# Substitutions in a nanobody against the ribosomal silencing factor RsfS

The target is the bacterial ribosomal silencing factor RsfS.

Target sequence: MNSTDLAHRISDIIFTKKGFNVLAIDLRNLVSFTDYFVICSADSDTQVKAIADQVDKVLSDEGIKCWHKEGLRALSWVLLDYVDVVVHIFKKESRDFYNLEKLWGDAPSEKMKDPLEKTAVKAK

Starting nanobody, numbered sequentially rather than by an antibody scheme: QLQLVESGGGLVQAGGSMRLSCAASGTIINYLMGWHRQAPGKQRELVAKILDGDILYDDSVKGRFTISRDNTKNTVYLQMNSLKVEDTAVYYCAALVFIAAGREYWGQGTQVTVSS

Predicted complex (target, then binder):
Amino acid sequence: MNSTDLAHRISDIIFTKKGFNVLAIDLRNLVSFTDYFVICSADSDTQVKAIADQVDKVLSDEGIKCWHKEGLRALSWVLLDYVDVVVHIFKKESRDFYNLEKLWGDAPSEKMKDPLEKTAVKAK
Amino acid sequence: QLQLVESGGGLVQAGGSMRLSCAASGTIINYLMGWHRQAPGKQRELVAKILDGDILYDDSVKGRFTISRDNTKNTVYLQMNSLKVEDTAVYYCAALVFIAAGREYWGQGTQVTVSS
Repeated sequence: MNSTDLAHRISDIIFTKKGFNVLAIDLRNLVSFTDYFVICSADSDTQVKAIADQVDKVLSDEGIKCWHKEGLRALSWVLLDYVDVVVHIFKKESRDFYNLEKLWGDAPSEKMKDPLEKTAVKAK
Repeated sequence: QLQLVESGGGLVQAGGSMRLSCAASGTIINYLMGWHRQAPGKQRELVAKILDGDILYDDSVKGRFTISRDNTKNTVYLQMNSLKVEDTAVYYCAALVFIAAGREYWGQGTQVTVSS
């Protein structure tokens, strides 16, 4: 699975736990430590944990292991590092404060869509 | 702002060993630290990275290279054993703030040449 496919896979998993404002940031031309950030929002620390646990479980069952994890105590900003993709799961207030989108504003980005809603958003 | 200076490179026979050092101008405790290399005509590639106790190696160096850090000396090391001609490259030390809140910092590089 290449890094682009992994970023999309992670996005799909996030949606299963009602994560929202899911953004993929393409860092392949800006940094050497990773290819993508996948950033999402959650409404509560319980939901942050549910998203983090689901991403970890599903990818582990698919043979993709998380290299490094941060933020699992406070649950305001959880980071899951899958080497080619780094997942950022924010309580929505924390996301606005840190504003990674602005920090990486020069990078191409894609707003991800829930697979269950893709058939409702058709090109005209 | 964070300055990185590599040392320890040079000429070594195949099968030999070499230790690279990366001295930082300030604390590295909160940084993801790594070694990259660039062989002539090739793209720069990650060799190894370390964050806290988590270490990753490129498959081509696994079992032969060891990354380590000494936070009291603000220094990162790369111990290279069983060197091969294909390990010939300029080796760069790199640092990234833990949460990727900033840009990468890079050293100037140190040449490693492995002769047969």

All structures and outcomes described here are computed predictions, and none has been measured experimentally.

## Leu56 to Val

Changing Leu56 to Val in the binder's CDR2 likely disfavors complex formation. Leucine rests against target Trp67 and Val83, whereas the variant has no reliably modelled binding mode. Valine is also hydrophobic, but it is shorter and may not reach this surface. The starting design is retained.

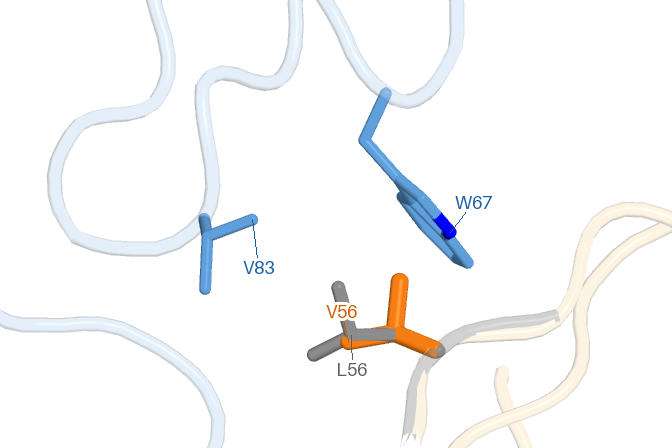
Leu56 to Val, overlaid on the earlier pose, with the old side chain in gray, the new one in orange, and target Trp67 and Val83 in blue. Here and below, any dashes link polar atoms that lie close in one sampled model; the text goes by what most predictions agree on, which may be fewer bonds.

## Gly34 to Phe, Ile99 to Leu and Glu104 to Met

The binder variant combining Gly34 to Phe, Ile99 to Leu and Glu104 to Met is predicted to lose affinity. Beforehand, Gly34 in CDR1 grazes target Phe33 and Ile99 in CDR3 lies against target Trp77. Glu104, also in CDR3, covers the target loop from Val31 to Phe33, hydrogen bonding to Ser32 and to the loop's backbone.

The variant cannot be placed with confidence and is set aside. Methionine cannot reproduce the carboxylate's hydrogen bonds, and phenylalanine may crowd the loop, but this step does not separate the effects.

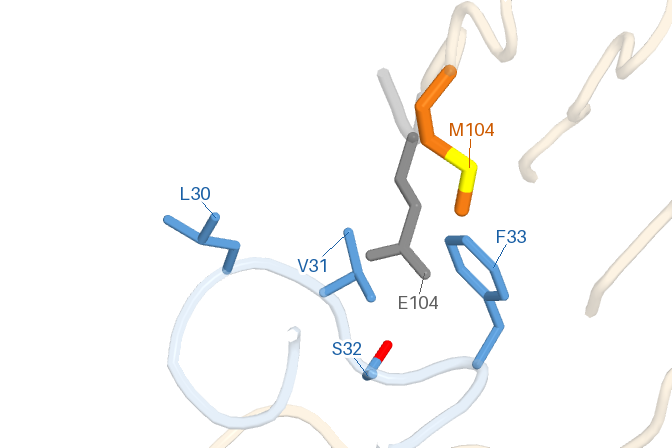
Glu104 to Met beside target Leu30, Val31, Ser32 and Phe33.

## Gly34 to Lys

With Gly34 to Lys, the binder is expected to bind the target less avidly. Glycine sits at the edge of target Phe33, and no dependable pose emerges with lysine. A long, charged side chain is probably hard to accommodate next to that aromatic ring, and glycine stays.

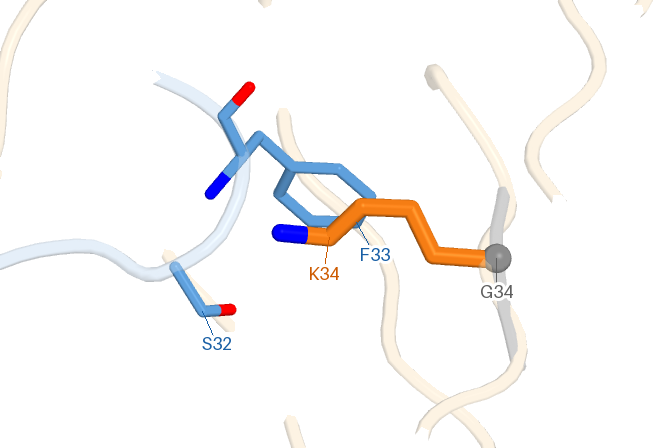
Gly34 to Lys, overlaid on the earlier pose, near target Ser32 and Phe33.

## Asp54 to Leu

Substituting Asp54 to Leu in CDR2 is predicted to disfavor complex formation. Aspartate contacts target Trp67 and His68 and forms a hydrogen bond with the histidine. Leucine has a similar branched shape but no polar group, so loss of that bond may explain why its complex is poorly defined. Aspartate is kept.

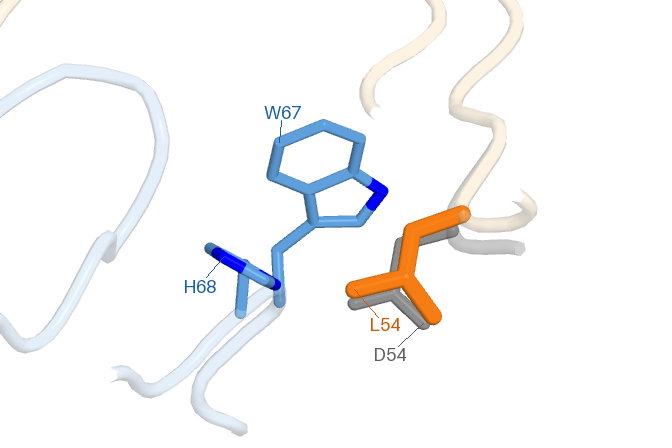
Asp54 to Leu beside target Trp67 and His68.

## Asp54 to Met

The Asp54 to Met variant of the binder loses predicted affinity. Methionine is more flexible than leucine, yet it too yields no convincing arrangement against target Trp67 and His68. Together, the two substitutions suggest that this site needs a polar partner for the histidine. The starting design remains the best so far.

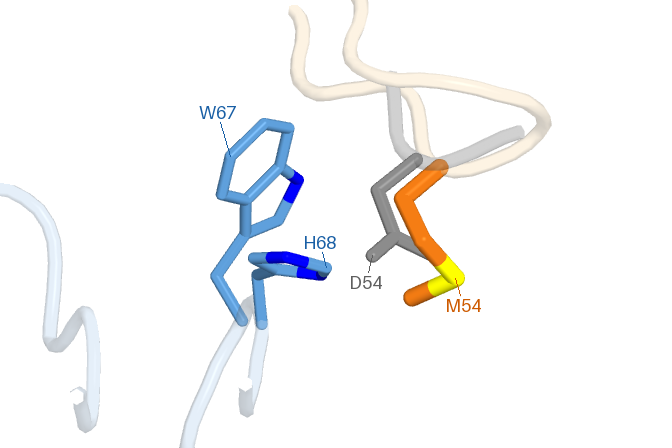
Asp54 to Met beside target Trp67 and His68.

## Leu32 to Glu, Asp54 to Gly and Phe98 to Leu

With Leu32 to Glu, Asp54 to Gly and Phe98 to Leu, the binder may well bind less avidly, according to the prediction. In the starting design, binder Leu32 lies against target Phe33 and Trp67, Asp54 bonds to target His68, and Phe98 meets target Glu70. The variant has no trustworthy pose and is dropped. A charge beside two aromatic rings and a missing hydrogen bond are both plausible causes, although no single substitution can be blamed.

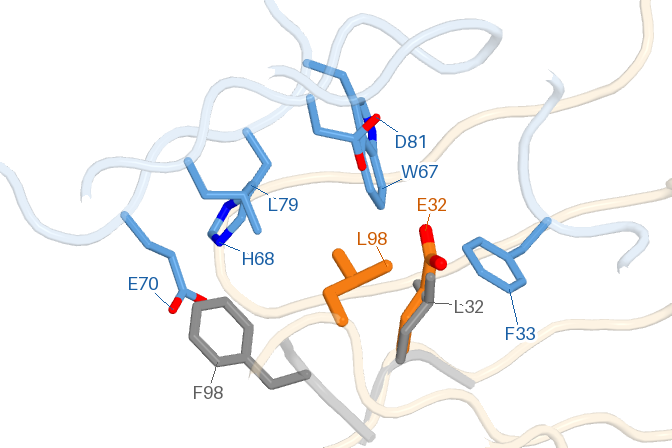
Phe98 to Leu and Leu32 to Glu, with target Phe33, Trp67, His68, Glu70, Leu79 and Asp81.

## Ile55 to Leu

Changing Ile55 to Leu in CDR2 likely leaves complex formation unaffected. Isoleucine only brushes target Trp67. With leucine, the backbone at this position hydrogen bonds to Trp67, while binder His36 loses its bond to target Ser32. The gain and loss may offset each other, and the substitution is not carried forward.

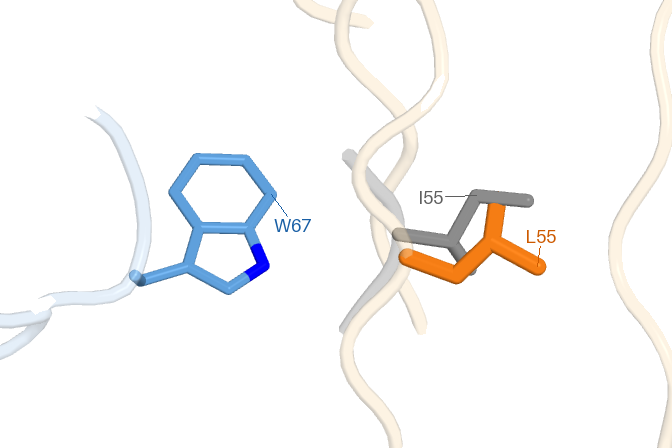
Ile55 to Leu next to target Trp67.

## Met33 to Glu, Lys49 to Phe and Asp52 to Gly

The variant carrying Met33 to Glu, Lys49 to Phe and Asp52 to Gly is computed to lose affinity. Binder Met33 originally skims target Phe33, while Lys49 lies along target Phe33 and Trp67 and forms a salt bridge with Asp81. Binder Asp52 sits near the similarly charged target Glu70.

No reliable complex is obtained, and the variant is discarded. Any relief of repulsion at position 52 may be outweighed by the lost salt bridge or the new charge at position 33.

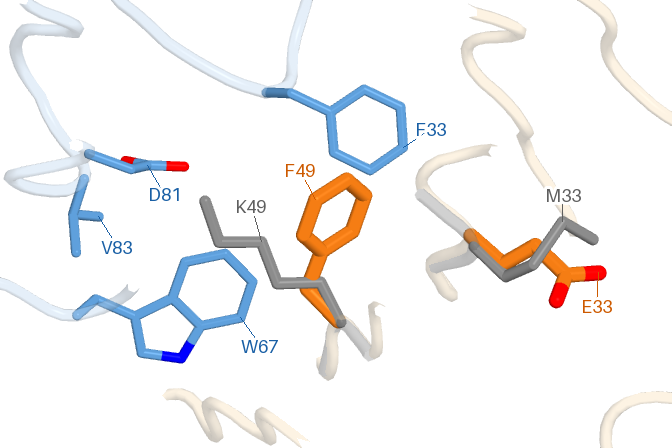
Lys49 to Phe and Met33 to Glu, overlaid on the earlier pose, with target Phe33, Trp67, Asp81 and Val83.

## Leu96 to Glu

With Leu96 to Glu in CDR3, the binder is predicted to hold the target less avidly. Leucine presses against target Phe33, whereas the placement of the glutamate variant is uncertain. Burying a carboxylate against a nonpolar ring probably costs hydration with little in return, and leucine is retained.

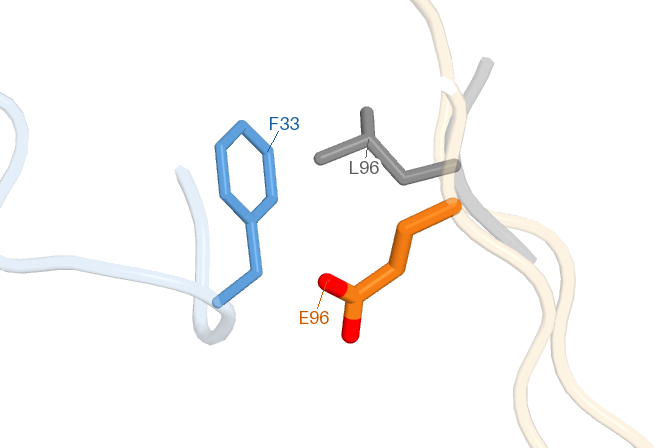
Leu96 to Glu next to target Phe33.

## Ile99 to Leu

On its own, Ile99 to Leu likely favors complex formation. Leucine keeps the contact with target Trp77 and also reaches Glu70, while binder Arg103 gains a salt bridge with target Asp106. Moving the side-chain branch away from the backbone may let CDR3 settle more comfortably. This becomes the best design so far, which suggests that the earlier combination containing Leu99 suffered from its other substitutions.

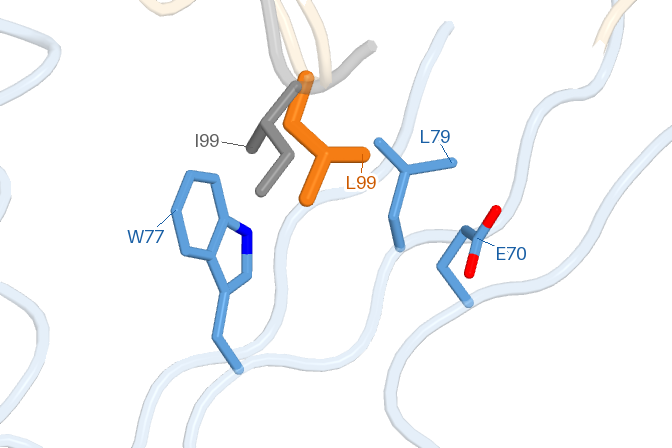
Ile99 to Leu among target Glu70, Trp77 and Leu79.

## Leu51 to Ser

The Leu51 to Ser variant of the binder is expected to lose affinity. In the best design so far, this CDR2 leucine covers target Trp67 and His68, but serine gives no well-defined pose. A small polar side chain probably leaves those rings uncovered, and Leu51 stays.

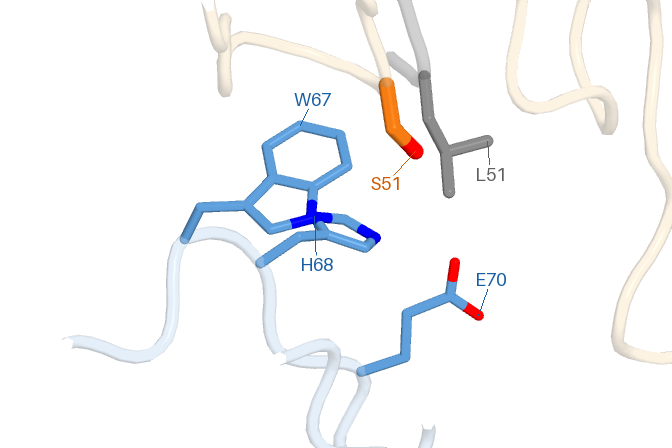
Leu51 to Ser near target Trp67, His68 and Glu70.

## Phe98 to Tyr

With Phe98 to Tyr in CDR3, the modelled binder may well bind the target more avidly. In the Leu99 background, phenylalanine has no consistent partner. Tyrosine nestles against the target strand residues Phe37, Leu79 and Val86 and hydrogen bonds to Asp81. Its hydroxyl plausibly anchors the ring on a hydrophobic patch that has an acidic edge. The substitution joins Leu99 in the best design so far.

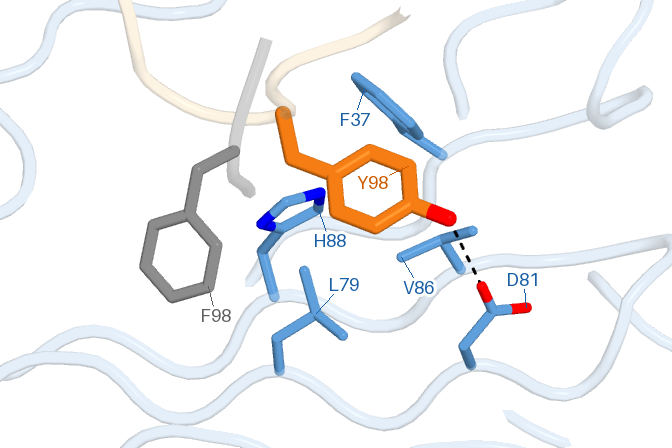
Phe98 to Tyr, with the old binder overlaid on the new pose, among target Phe37, Leu79, Asp81, Val86 and His88.

## Leu32 to Val

Changing Leu32 to Val in CDR1 likely disfavors complex formation. Valine still touches target Phe33 and Trp67, but binder His36 loses its hydrogen bond to target Ser32, and binder Tyr98 loses contact with target Phe37. The shorter side chain may shift how the nanobody sits in this background. Leucine is kept at this step.

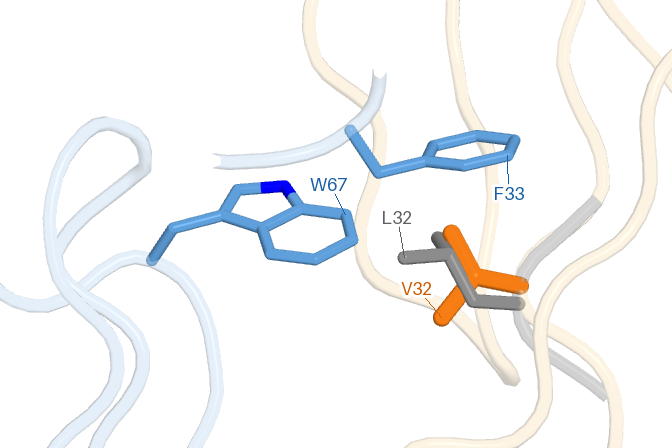
Leu32 to Val beside target Phe33 and Trp67.

## Asp52 to Ala, Gly102 to Tyr and Arg103 to Phe

The variant with Asp52 to Ala, Gly102 to Tyr and Arg103 to Phe suffers a large loss of predicted affinity. Beforehand, binder Asp52 contacts target His68 and Gly102 grazes target Leu103. Binder Arg103 bonds to the backbone of that leucine, rests on target Trp104 and pairs with Asp106.

The variant has no credible pose and is rejected. Two new aromatic rings may crowd the target helix, although their effect cannot be separated from that of the lost contacts.

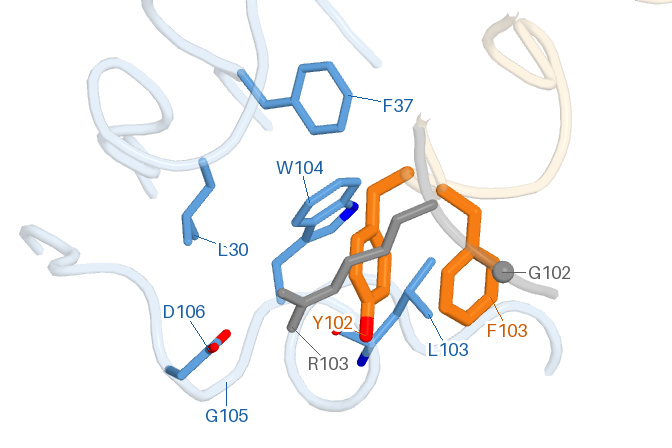
Gly102 to Tyr and Arg103 to Phe, overlaid on the earlier pose, with target Leu30, Phe37 and Leu103 through Asp106.

## Arg103 to Lys

With Arg103 to Lys, the binder is predicted to bind much as before. Lysine makes only marginal contact with target Trp104 and lacks arginine's hydrogen bond and salt bridge. Binder His36 also slips off target Phe33. The unchanged outcome suggests that the arginine's polar contacts contribute little. Lysine is not adopted.

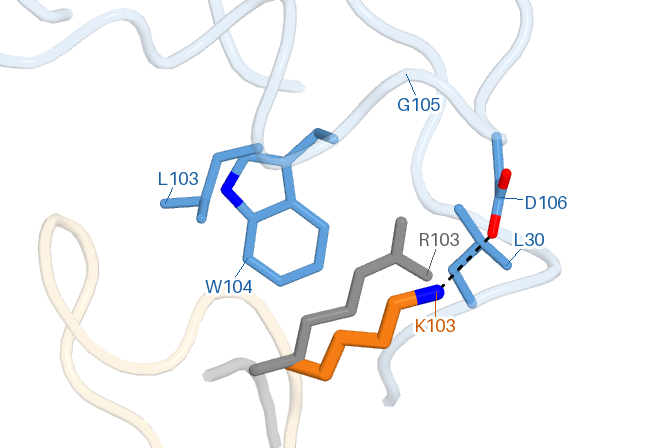
Arg103 to Lys near target Leu30, Leu103, Trp104 and Asp106.

## Val97 to Asn

Substituting Val97 to Asn in CDR3 is predicted to favor complex formation. Neither residue touches the target consistently, so the contacts do not explain the gain. Asn97 is carried into the best design so far.

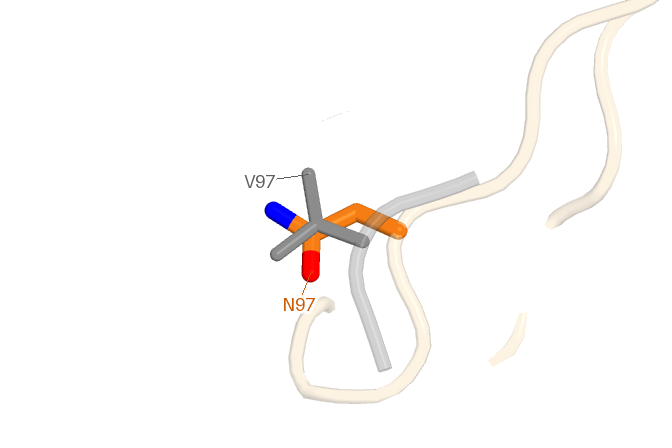
Val97 to Asn, with no target residue close enough to be drawn.

## Leu32 to Val, Ala100 to Ser and Arg103 to Leu

The variant combining Leu32 to Val, Ala100 to Ser and Arg103 to Leu gains predicted affinity. Binder Val32 keeps target Phe33 but gives up Trp67, and Ser100 lightly touches target Leu103, where alanine had no stable contact. Binder Arg103 by now only skims target Trp104, as does the leucine replacing it. Elsewhere, binder Lys49 gains a hydrogen bond to the backbone of target Phe33.

All three substitutions are carried forward, but none can be credited individually. Valine alone was unfavorable earlier, so it may be either tolerated in the new background or outweighed by its companions.

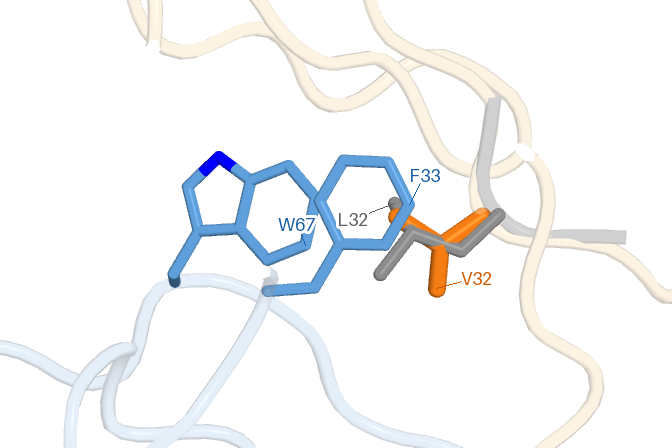
Leu32 to Val with target Phe33 and Trp67.

## Asp54 to Met, Ile55 to Val and Glu104 to Leu

With Asp54 to Met, Ile55 to Val and Glu104 to Leu, the binder is expected to bind far less avidly. Binder Asp54 had bonded to target His68, the Ile55 backbone to target Trp67, and Glu104 to target Ser32 and Phe33. The variant cannot be positioned reliably and is not kept. Losing both carboxylates is a probable cause, consistent with earlier steps, though the contributions are not isolated.

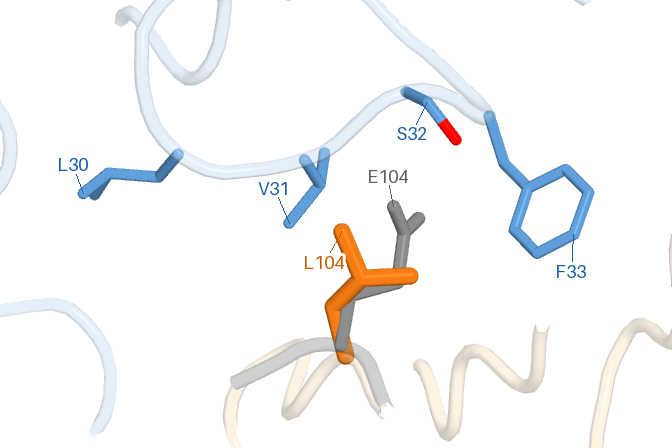
Glu104 to Leu, overlaid on the earlier pose, beside target Leu30, Val31, Ser32 and Phe33.

## The resulting design and what the target favors

The best design overall carries Leu32 to Val, Val97 to Asn, Phe98 to Tyr, Ile99 to Leu, Ala100 to Ser and Arg103 to Leu. Its interface is confidently modelled, and it is predicted to bind far better than the starting nanobody.

Final sequence: QLQLVESGGGLVQAGGSMRLSCAASGTIINYVMGWHRQAPGKQRELVAKILDGDILYDDSVKGRFTISRDNTKNTVYLQMNSLKVEDTAVYYCAALNYLSAGLEYWGQGTQVTVSS

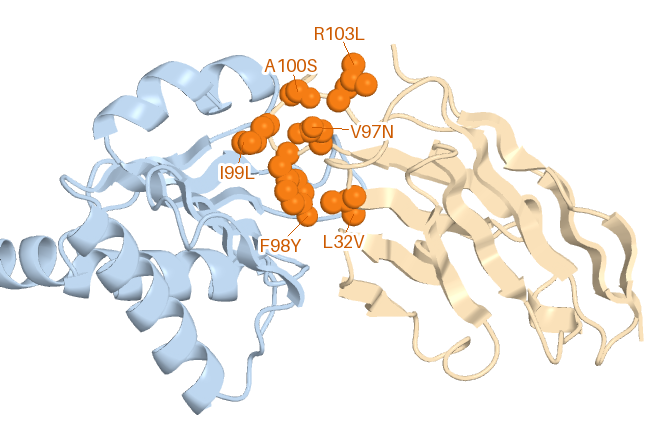
The whole final complex, with the target in pale blue, the binder in pale orange and the side chains that differ from the start as orange spheres.

The predictions favor a binder that surrounds target Phe33 with nonpolar side chains, here Val32, Leu46, Ala94 and Leu96. The same target loop also takes hydrogen bonds from binder His36, Lys49 and Glu104, with binder Trp106 resting against it. At target Trp67 and His68, the preferred arrangement has leucines at binder positions 51 and 56 and an aspartate at 54 to bond with the histidine.

In CDR3, the predictions favor tyrosine at 98, which matches a hydrophobic patch bordered by target Asp81, and leucine at 99, which finally lies against the target's Trp77, Tyr98 and Leu100. Asparagine is preferred at binder position 97 without an evident contact, while position 103 appears not to need a charge.

The substitutions to avoid, by these predictions, are lysine at binder position 34, glutamate at 96, smaller side chains at 51 or 56, and hydrophobic replacements for Asp54. Replacing binder Lys49 or Glu104 also looks unfavorable, although that evidence comes only from combined substitutions.